# Design review: a nanobody against holo-[acyl-carrier-protein] synthase

A loop phenylalanine, accompanied by several arginines and a group of hydrophobic helix residues, marks this site on holo-[acyl-carrier-protein] synthase from Oscillospiraceae. The binder is a 125-residue nanobody. All structures and outcomes here are computed, and none is confirmed by experiment.

Target sequence: MLRCGCDIIEIERIKKSMEDPRFLQRVFTAGERDYFTQKNSAPQTVAGVFAAKEALVKLVGTGFRGLSFTDIEVVHTPQGKPYYRLAPRAAARLGDYEQLDLSISHDTGRAMAVAVCL

Starting nanobody: QVQLQESGGGLVQPGGSLRLSCAASGFTVSDYNMGWFRQAPGKEREFVAASDIIFGSANYADSVKGRFTISTDNAKNTVYLQMNSLNSGDTAVYYCAALKFGFVPLSEAEYYDYWGQGTQVTVSS

The two are predicted to dock like this:
């Protein structure tokens, strides 16, 4: 069955949250933080990854309640294509699927992500 | 060992103000969503206010919005609830609570990991 979720967030909200050095450690995996460093910690990059986590949560609905933000990891191919990598407990709550896809986009003020699961 | 200790409760006249404090030990308040709940006699515990550590914002129950303010003092590892324009409906035992951040509603008491013992607030005419 086709399922989807999306999220849009103001980049300035993320930029403000990044002023607290613990924000990145609370929400993002070490792999994601390494990726941000490679991208000079650009707020739009961080906002896109955050939106991607929220998009997947909306796709699943209440099934992800109680999980940590770090149970959802956004990974990028060498070409820059984003995809999800889920901790075992998050994968179990998502259930069976054939495909799980992710797209991230942003402009100067906002970032958005769409998760699609088949 | 985690402990939460509320203080600052008492008897207050309608229209008055009161500030509750919640001192935390065994964890750092800036790592948790901190919340206040209350329970009047014969009623279920209800949500009052919570801090959202991801965005640095606060959430309030409709019945207290505009009158109550949640805040933190990280140096003292303490969370506060400033209560203004108190009325008889605010009479209750007030509880401080801490919730690990994650994908949970801040208004749902069942997800909070740690709770204080409560402090009585009585608004009498």
């Amino acid at each position: 069955m086709l399922r989807c979720g999306c999220d849009i967030i103001e980049i300035e909200r993320i930029k403000k949250s990044m002023e607290d050095p613990r924000f990145l450690q609370r929400v993002f995996t070490a792999g994601e933080r390494d990726y941000f460093t490679q991208k000079n910690s650009a707020p739009q990059t961080v906002a896109g990854v955050f939106a991607a986590k929220e998009a997947l949560v909306k796709l699943v609905g209440t099934g992800f309640r109680g999980l940590s933000f770090t149970d959802i990891e956004v990974v990028h191919t060498p070409q820059g294509k984003p995809y999800y990598r889920l901790a075992p407990r998050a994968a179990a709550r998502l259930g069976d699927y054939e495909q799980l896809d992710l797209s991230i986009s942003h402009d100067t003020g906002r970032a958005m992500a769409v998760a699609v699961c088949l | 060992q985690v402990q939460l200790q509320e203080s600052g409760g008492g008897l207050v006249q309608p229209g008055g103000s009161l500030r509750l404090s919640c001192a935390a030990s065994g964890f750092t308040v800036s790592d948790y969503n901190m919340g206040w709940f209350r329970q009047a006699p014969g009623k279920e515990r209800e949500f009052v206010a919570a801090s959202d550590i991801i965005f640095g914002s606060a959430n309030y129950a409709d019945s207290v919005k505009g009158r109550f303010t949640i805040s933190t003092d990280n140096a003292k590892n303490t969370v506060y609830l400033q209560m203004n324009s108190l009325n008889s409906g605010d009479t209750a035992v007030y509880y401080c609570a801490a919730l690990k951040f994650g994908f949970v509603p801040l208004s749902e008491a069942e997800y909070y990991d740690y709770w204080g013992q409560g402090t009585q607030v009585t608004v009498s005419s």

Numbering is sequential along each chain and follows no antibody scheme. Each variant carries substitutions in the binder and is compared with the template, the best design so far.

## 1. F101W

Binder F101, in CDR3, rests against target R26 and F69. The prediction for F101W is impaired binding, so the template stands. No reliable pose emerges, but the larger indole may not fit between these residues.

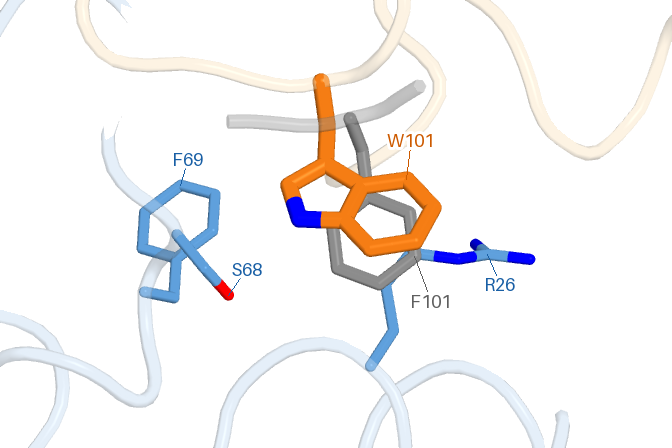
F101W near target R26, S68 and F69, with the old side chain gray, the new one orange and target residues blue. Only one of the repeated predictions is pictured each time, with dashes for its possible hydrogen bonds; the text goes by what most predictions agree on, which may be fewer bonds.

## 2. F55Y

Binder F55, in CDR2, lies against target I9, R13 and F50. Once F55Y is in the sequence, affinity is expected to be lower, and F55 stays. The variant cannot be placed with confidence; burying a hydroxyl among largely nonpolar neighbours may be costly.

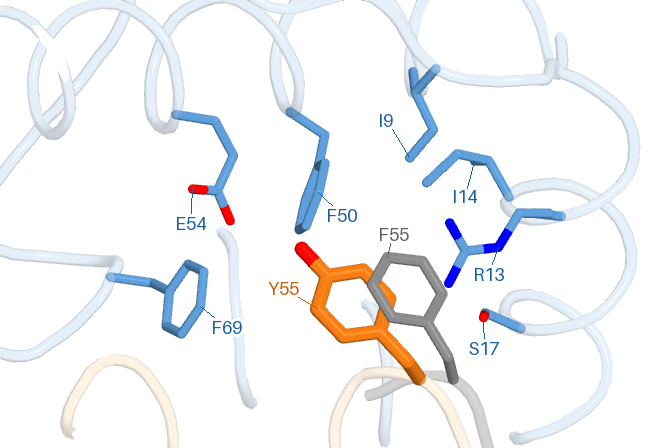
F55Y, overlaid on the template's pose, near target I9, R13 and F50.

## 3. T28D and F55E

Binder T28, in CDR1, has no steady target contact, while F55 meets target I9, R13 and F50. If T28D and F55E were made, binding would probably be compromised, so neither is kept. The pose is uncertain. A charge in place of the ring is the likelier cause, though T28D is not tested alone.

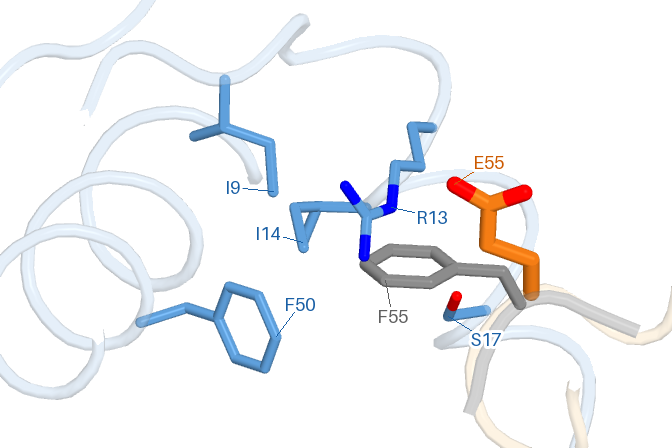
F55E near target I9, R13 and F50.

## 4. S30D

Binder S30, in CDR1, hydrogen-bonds to target R22 and has a backbone hydrogen bond with R26. S30D likely makes the nanobody a tighter binder, and it enters the template. The aspartate keeps the backbone bond and forms a salt bridge with target R22, while binder I54 gains contact with target V27. Charge pairing plausibly explains the gain.

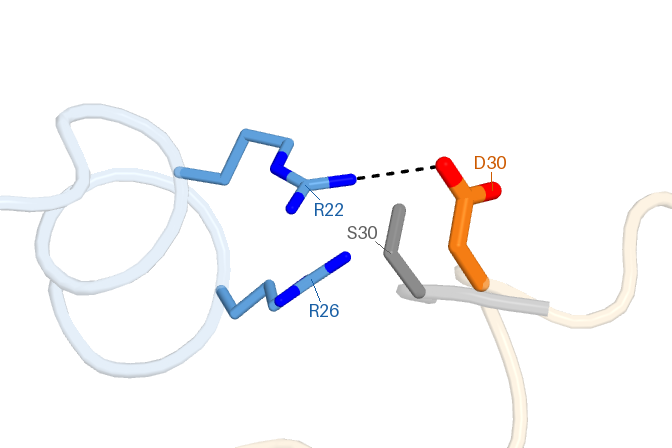
S30D beside target R22 and R26.

## 5. F55Y and P105A

Binder F55 now touches target R13 and F50, and P105, in CDR3, leans on target R65. The F55Y and P105A pair is predicted to hurt binding severely and is dropped. No dependable pose results. Losing the rigid proline may add to the tyrosine's cost, but its share is unresolved.

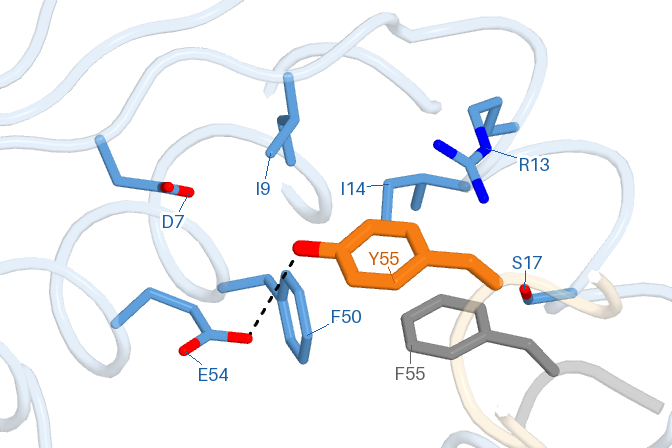
F55Y near target I9, R13 and F50.

## 6. D31G

Binder D31, in CDR1, forms a salt bridge with target R26. Modelling D31G gives impaired binding, so D31 remains. The new contacts are uncertain, but glycine cannot pair with the arginine and may also loosen the loop.

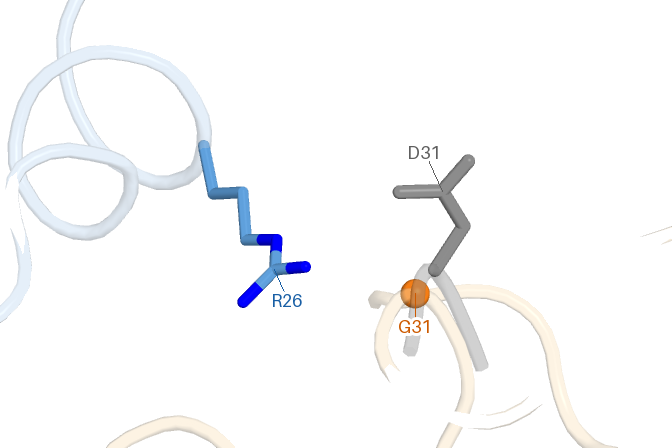
D31G beside target R26.

## 7. F55Y and Y111I

Binder F55 contacts target R13 and F50, while Y111, in CDR3, lies against target R65. With F55Y and Y111I in the sequence, predicted affinity is much lower, and both are discarded. There is no trustworthy pose. F55Y is already suspect, and isoleucine may compound it by removing a flat ring from beside the arginine.

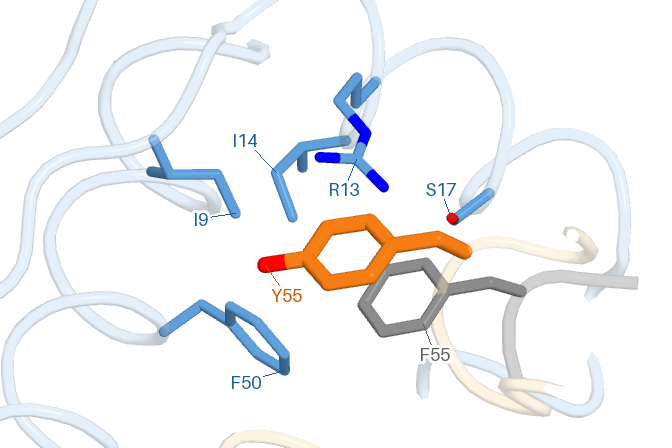
F55Y near target R13, S17 and F50.

## 8. F55H

Histidine replaces the binder ring that meets target R13 and F50. If F55H were made, binding would probably be badly compromised, so the template keeps F55. Although the pose is unresolved, a smaller, more polar ring faring poorly fits the tyrosine and glutamate results: this spot appears to prefer a nonpolar side chain.

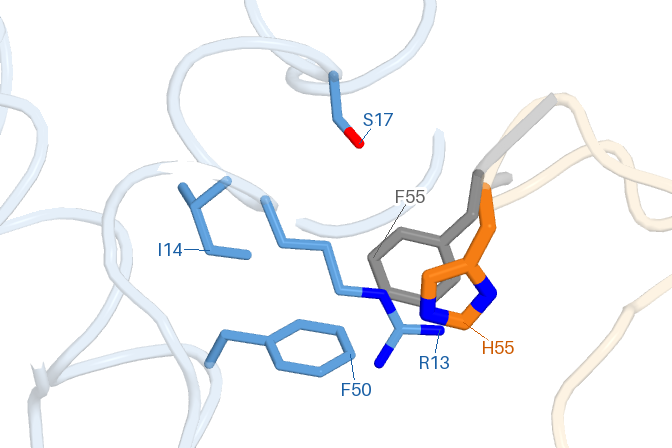
F55H, overlaid on the template's pose, near target R13 and F50.

## 9. F101P and V104G

In CDR3, binder F101 rests on target R26 and F69, and V104 only grazes target R65 and G66. Together, F101P and V104G likely make a tighter binder, and both are carried forward. P101 retains the contact with target F69 but not R26, and G104 brushes target R65. With no contact gained, a more suitable loop shape is a possible explanation.

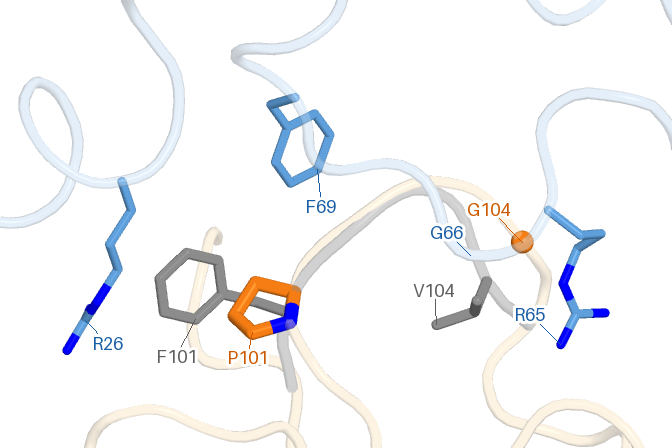
F101P and V104G with target R26, R65, G66 and F69.

## 10. Y111F

Binder Y111 sits against target R65. The Y111F substitution is computed to be about neutral for binding, leaving the template unchanged. Phenylalanine makes the same contact, suggesting that the hydroxyl contributes little.

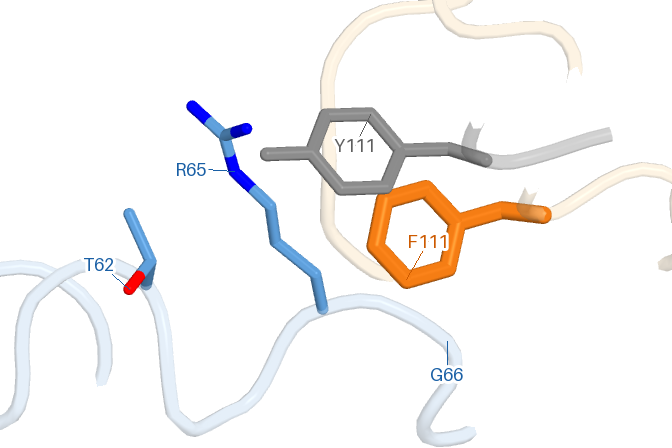
Y111F near target T62, R65 and G66.

## 11. G102Y, F103L and Y111F

Binder G102 skims target L67 and F69, and binder Y111 meets target R65. Also in CDR3, F103 nestles among target K53, E54, V57, L67, S68, F69 and I72. The prediction for G102Y, F103L and Y111F together is impaired binding, and none is adopted.

L103 reaches only target V57, F69 and I72, while Y102 and F111 keep their predecessors' contacts. Binder I54 trades target R26 for F50. Leucine's smaller footprint is the likeliest cause, though G102Y may contribute.

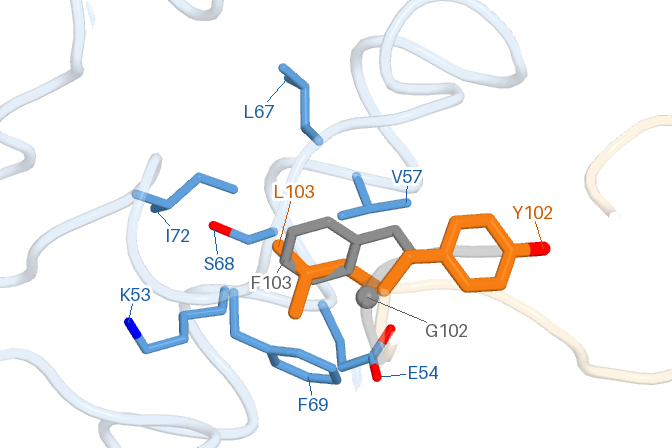
F103L and G102Y near target V57, L67, F69 and I72.

## 12. F103Q

Binder F103 spans the pocket between target K53, E54 and V57 on a helix and L67, S68, F69 and I72. Once F103Q is in place, affinity is expected to be lower, so F103 stays.

Glutamine touches target F64 and L67 and hydrogen-bonds to the L67 backbone. Binder I54 loses its backbone bond with target S17 and gains F50, binder K100 reaches target S68, and binder Y111 shifts from target R65 to G61. These contacts apparently cannot replace the ring's broad packing.

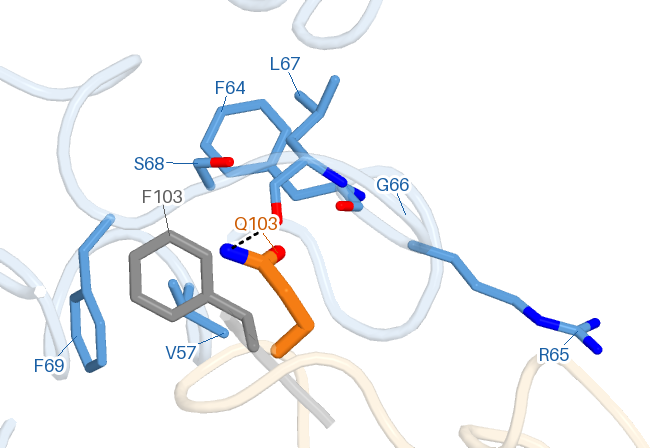
F103Q near target V57, F64, L67 and F69.

## 13. D30S and P101F

Binder D30 has a salt bridge with target R22 and a backbone bond with R26, while binder P101 touches target F69. If D30S and P101F restored the starting residues, binding would probably be greatly compromised, so the template holds. No pose is reliable, but lost charge pairing and an altered CDR3 shape could both contribute.

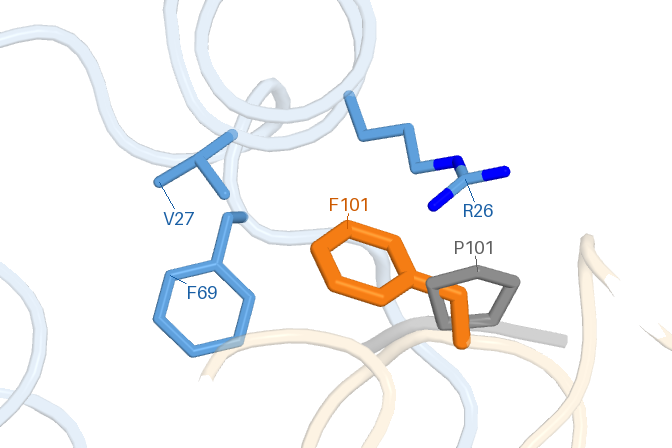
P101F near target R26, V27 and F69.

## 14. P101F

Here only binder P101, which rests on target F69, reverts. P101F likely makes a looser binder, and proline is retained. The ring touches target R26, V27 and F69, but binder I53 and I54 both lose target R26, and I54 also loses V27. New contacts join binder I54, E110 and Y111 to target F50, R65 and T62, respectively.

Bulk at position 101 may displace CDR2, which would also fit the tryptophan result. The milder loss than in variant 13 supports a separate benefit from D30.

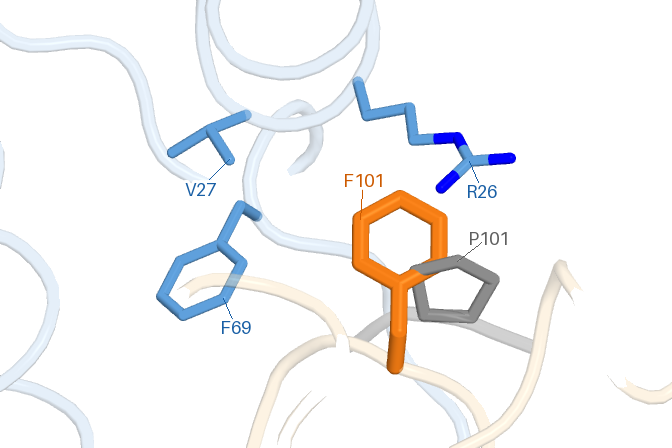
P101F beside target R26, V27 and F69.

## 15. G102S

Binder G102 makes only glancing contact with target L67 and F69. The G102S substitution is predicted to help binding and joins the template. Serine settles against target G66. A small side chain may add packing and steady the loop, whereas the earlier tyrosine found no firm contact.

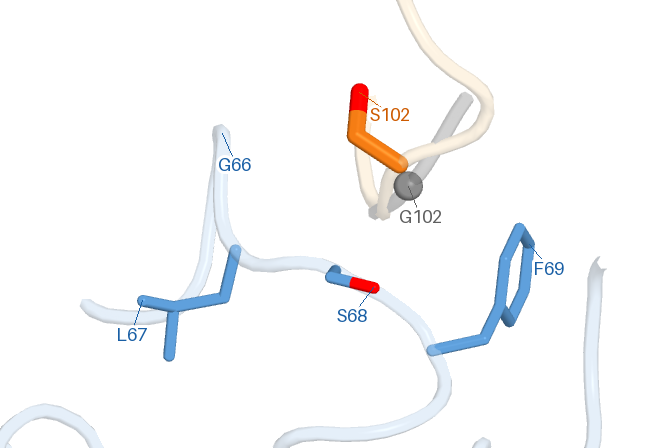
G102S near target G66, L67, S68 and F69.

## 16. S57T, E108D and Y111H

Binder S57, in CDR2, has no lasting target contact. In CDR3, E108 and Y111 both lie against target R65, with E108 also forming a salt bridge. Modelling S57T, E108D and Y111H together gives improved binding, and all are kept.

T57 still lacks a steady contact, D108 preserves the salt bridge, and H111 touches target G66 as well as R65. Smaller side chains may fit this target loop better, but no single substitution can be credited.

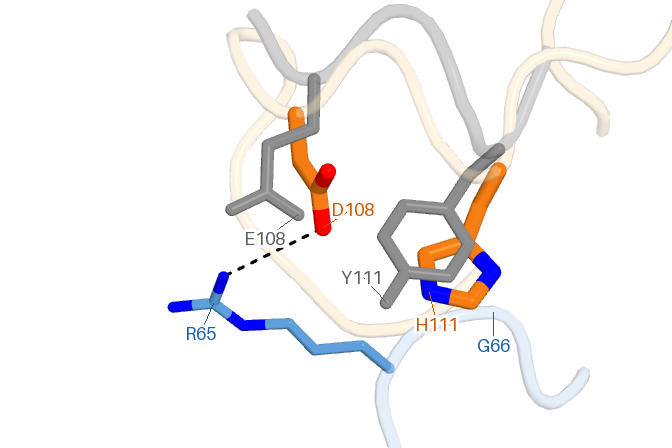
Y111H and E108D beside target R65 and G66.

## 17. G104Y

Binder G104 lightly brushes target R65. With G104Y in the sequence, predicted affinity is much lower, so glycine stays. Y104 presses against target R65 and G66 and hydrogen-bonds to their backbone. However, binder D31 loses its salt bridge with target R22, and binder P101 and S102 lose target F69 and G66, respectively. The large ring seems to gain local contacts by disturbing the wider interface.

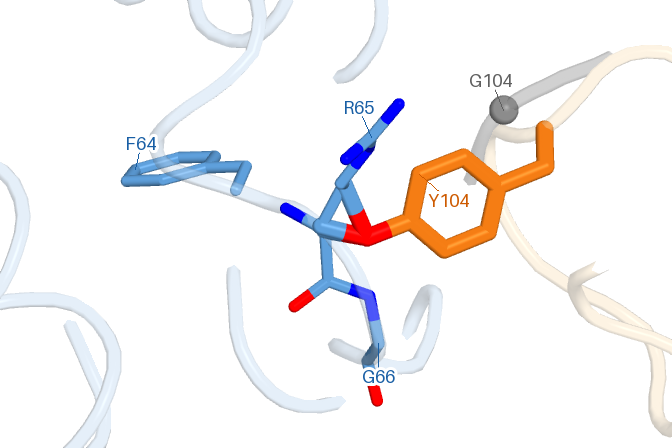
G104Y near target F64, R65 and G66.

## The final design and what the target wants

The best design combines S30D, S57T, F101P, G102S, V104G, E108D and Y111H. It is predicted to bind far better than the starting nanobody, with a confidently modelled interface.

Final sequence: QVQLQESGGGLVQPGGSLRLSCAASGFTVDDYNMGWFRQAPGKEREFVAASDIIFGTANYADSVKGRFTISTDNAKNTVYLQMNSLNSGDTAVYYCAALKPSFGPLSDAEHYDYWGQGTQVTVSS

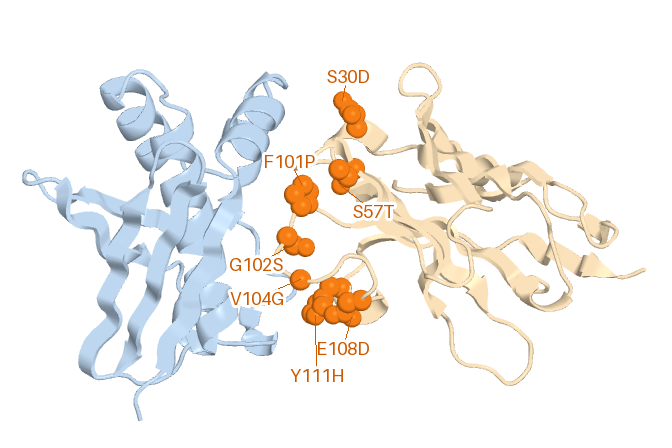
The final complex, with the target pale blue, the binder pale orange and side chains that differ from the start as orange spheres.

The predictions favor two phenylalanine anchors on the binder. F55 lies against target I9, R13 and F50. F103 fills the pocket around target V57, F69 and I72, while its backbone pairs with that of G66 and L67. Binder I53 and I54, never varied, add nonpolar packing around target R26.

They also favor acidic side chains facing target R22, R26 and R65, supplied by binder D30, D31 and D108. In the final model, D31 bridges both target R22 and R26, and D30 keeps only its backbone bond. Around the F103 anchor, compact residues do best: P101, S102 and G104. Binder P105 and a ring at position 111 lie against target R65.

The predictions argue against polar replacements at binder position 55, leucine or glutamine at 103, removal of the D31 side chain, and large aromatics at 101 or 104, where new contacts can come at the expense of existing ones.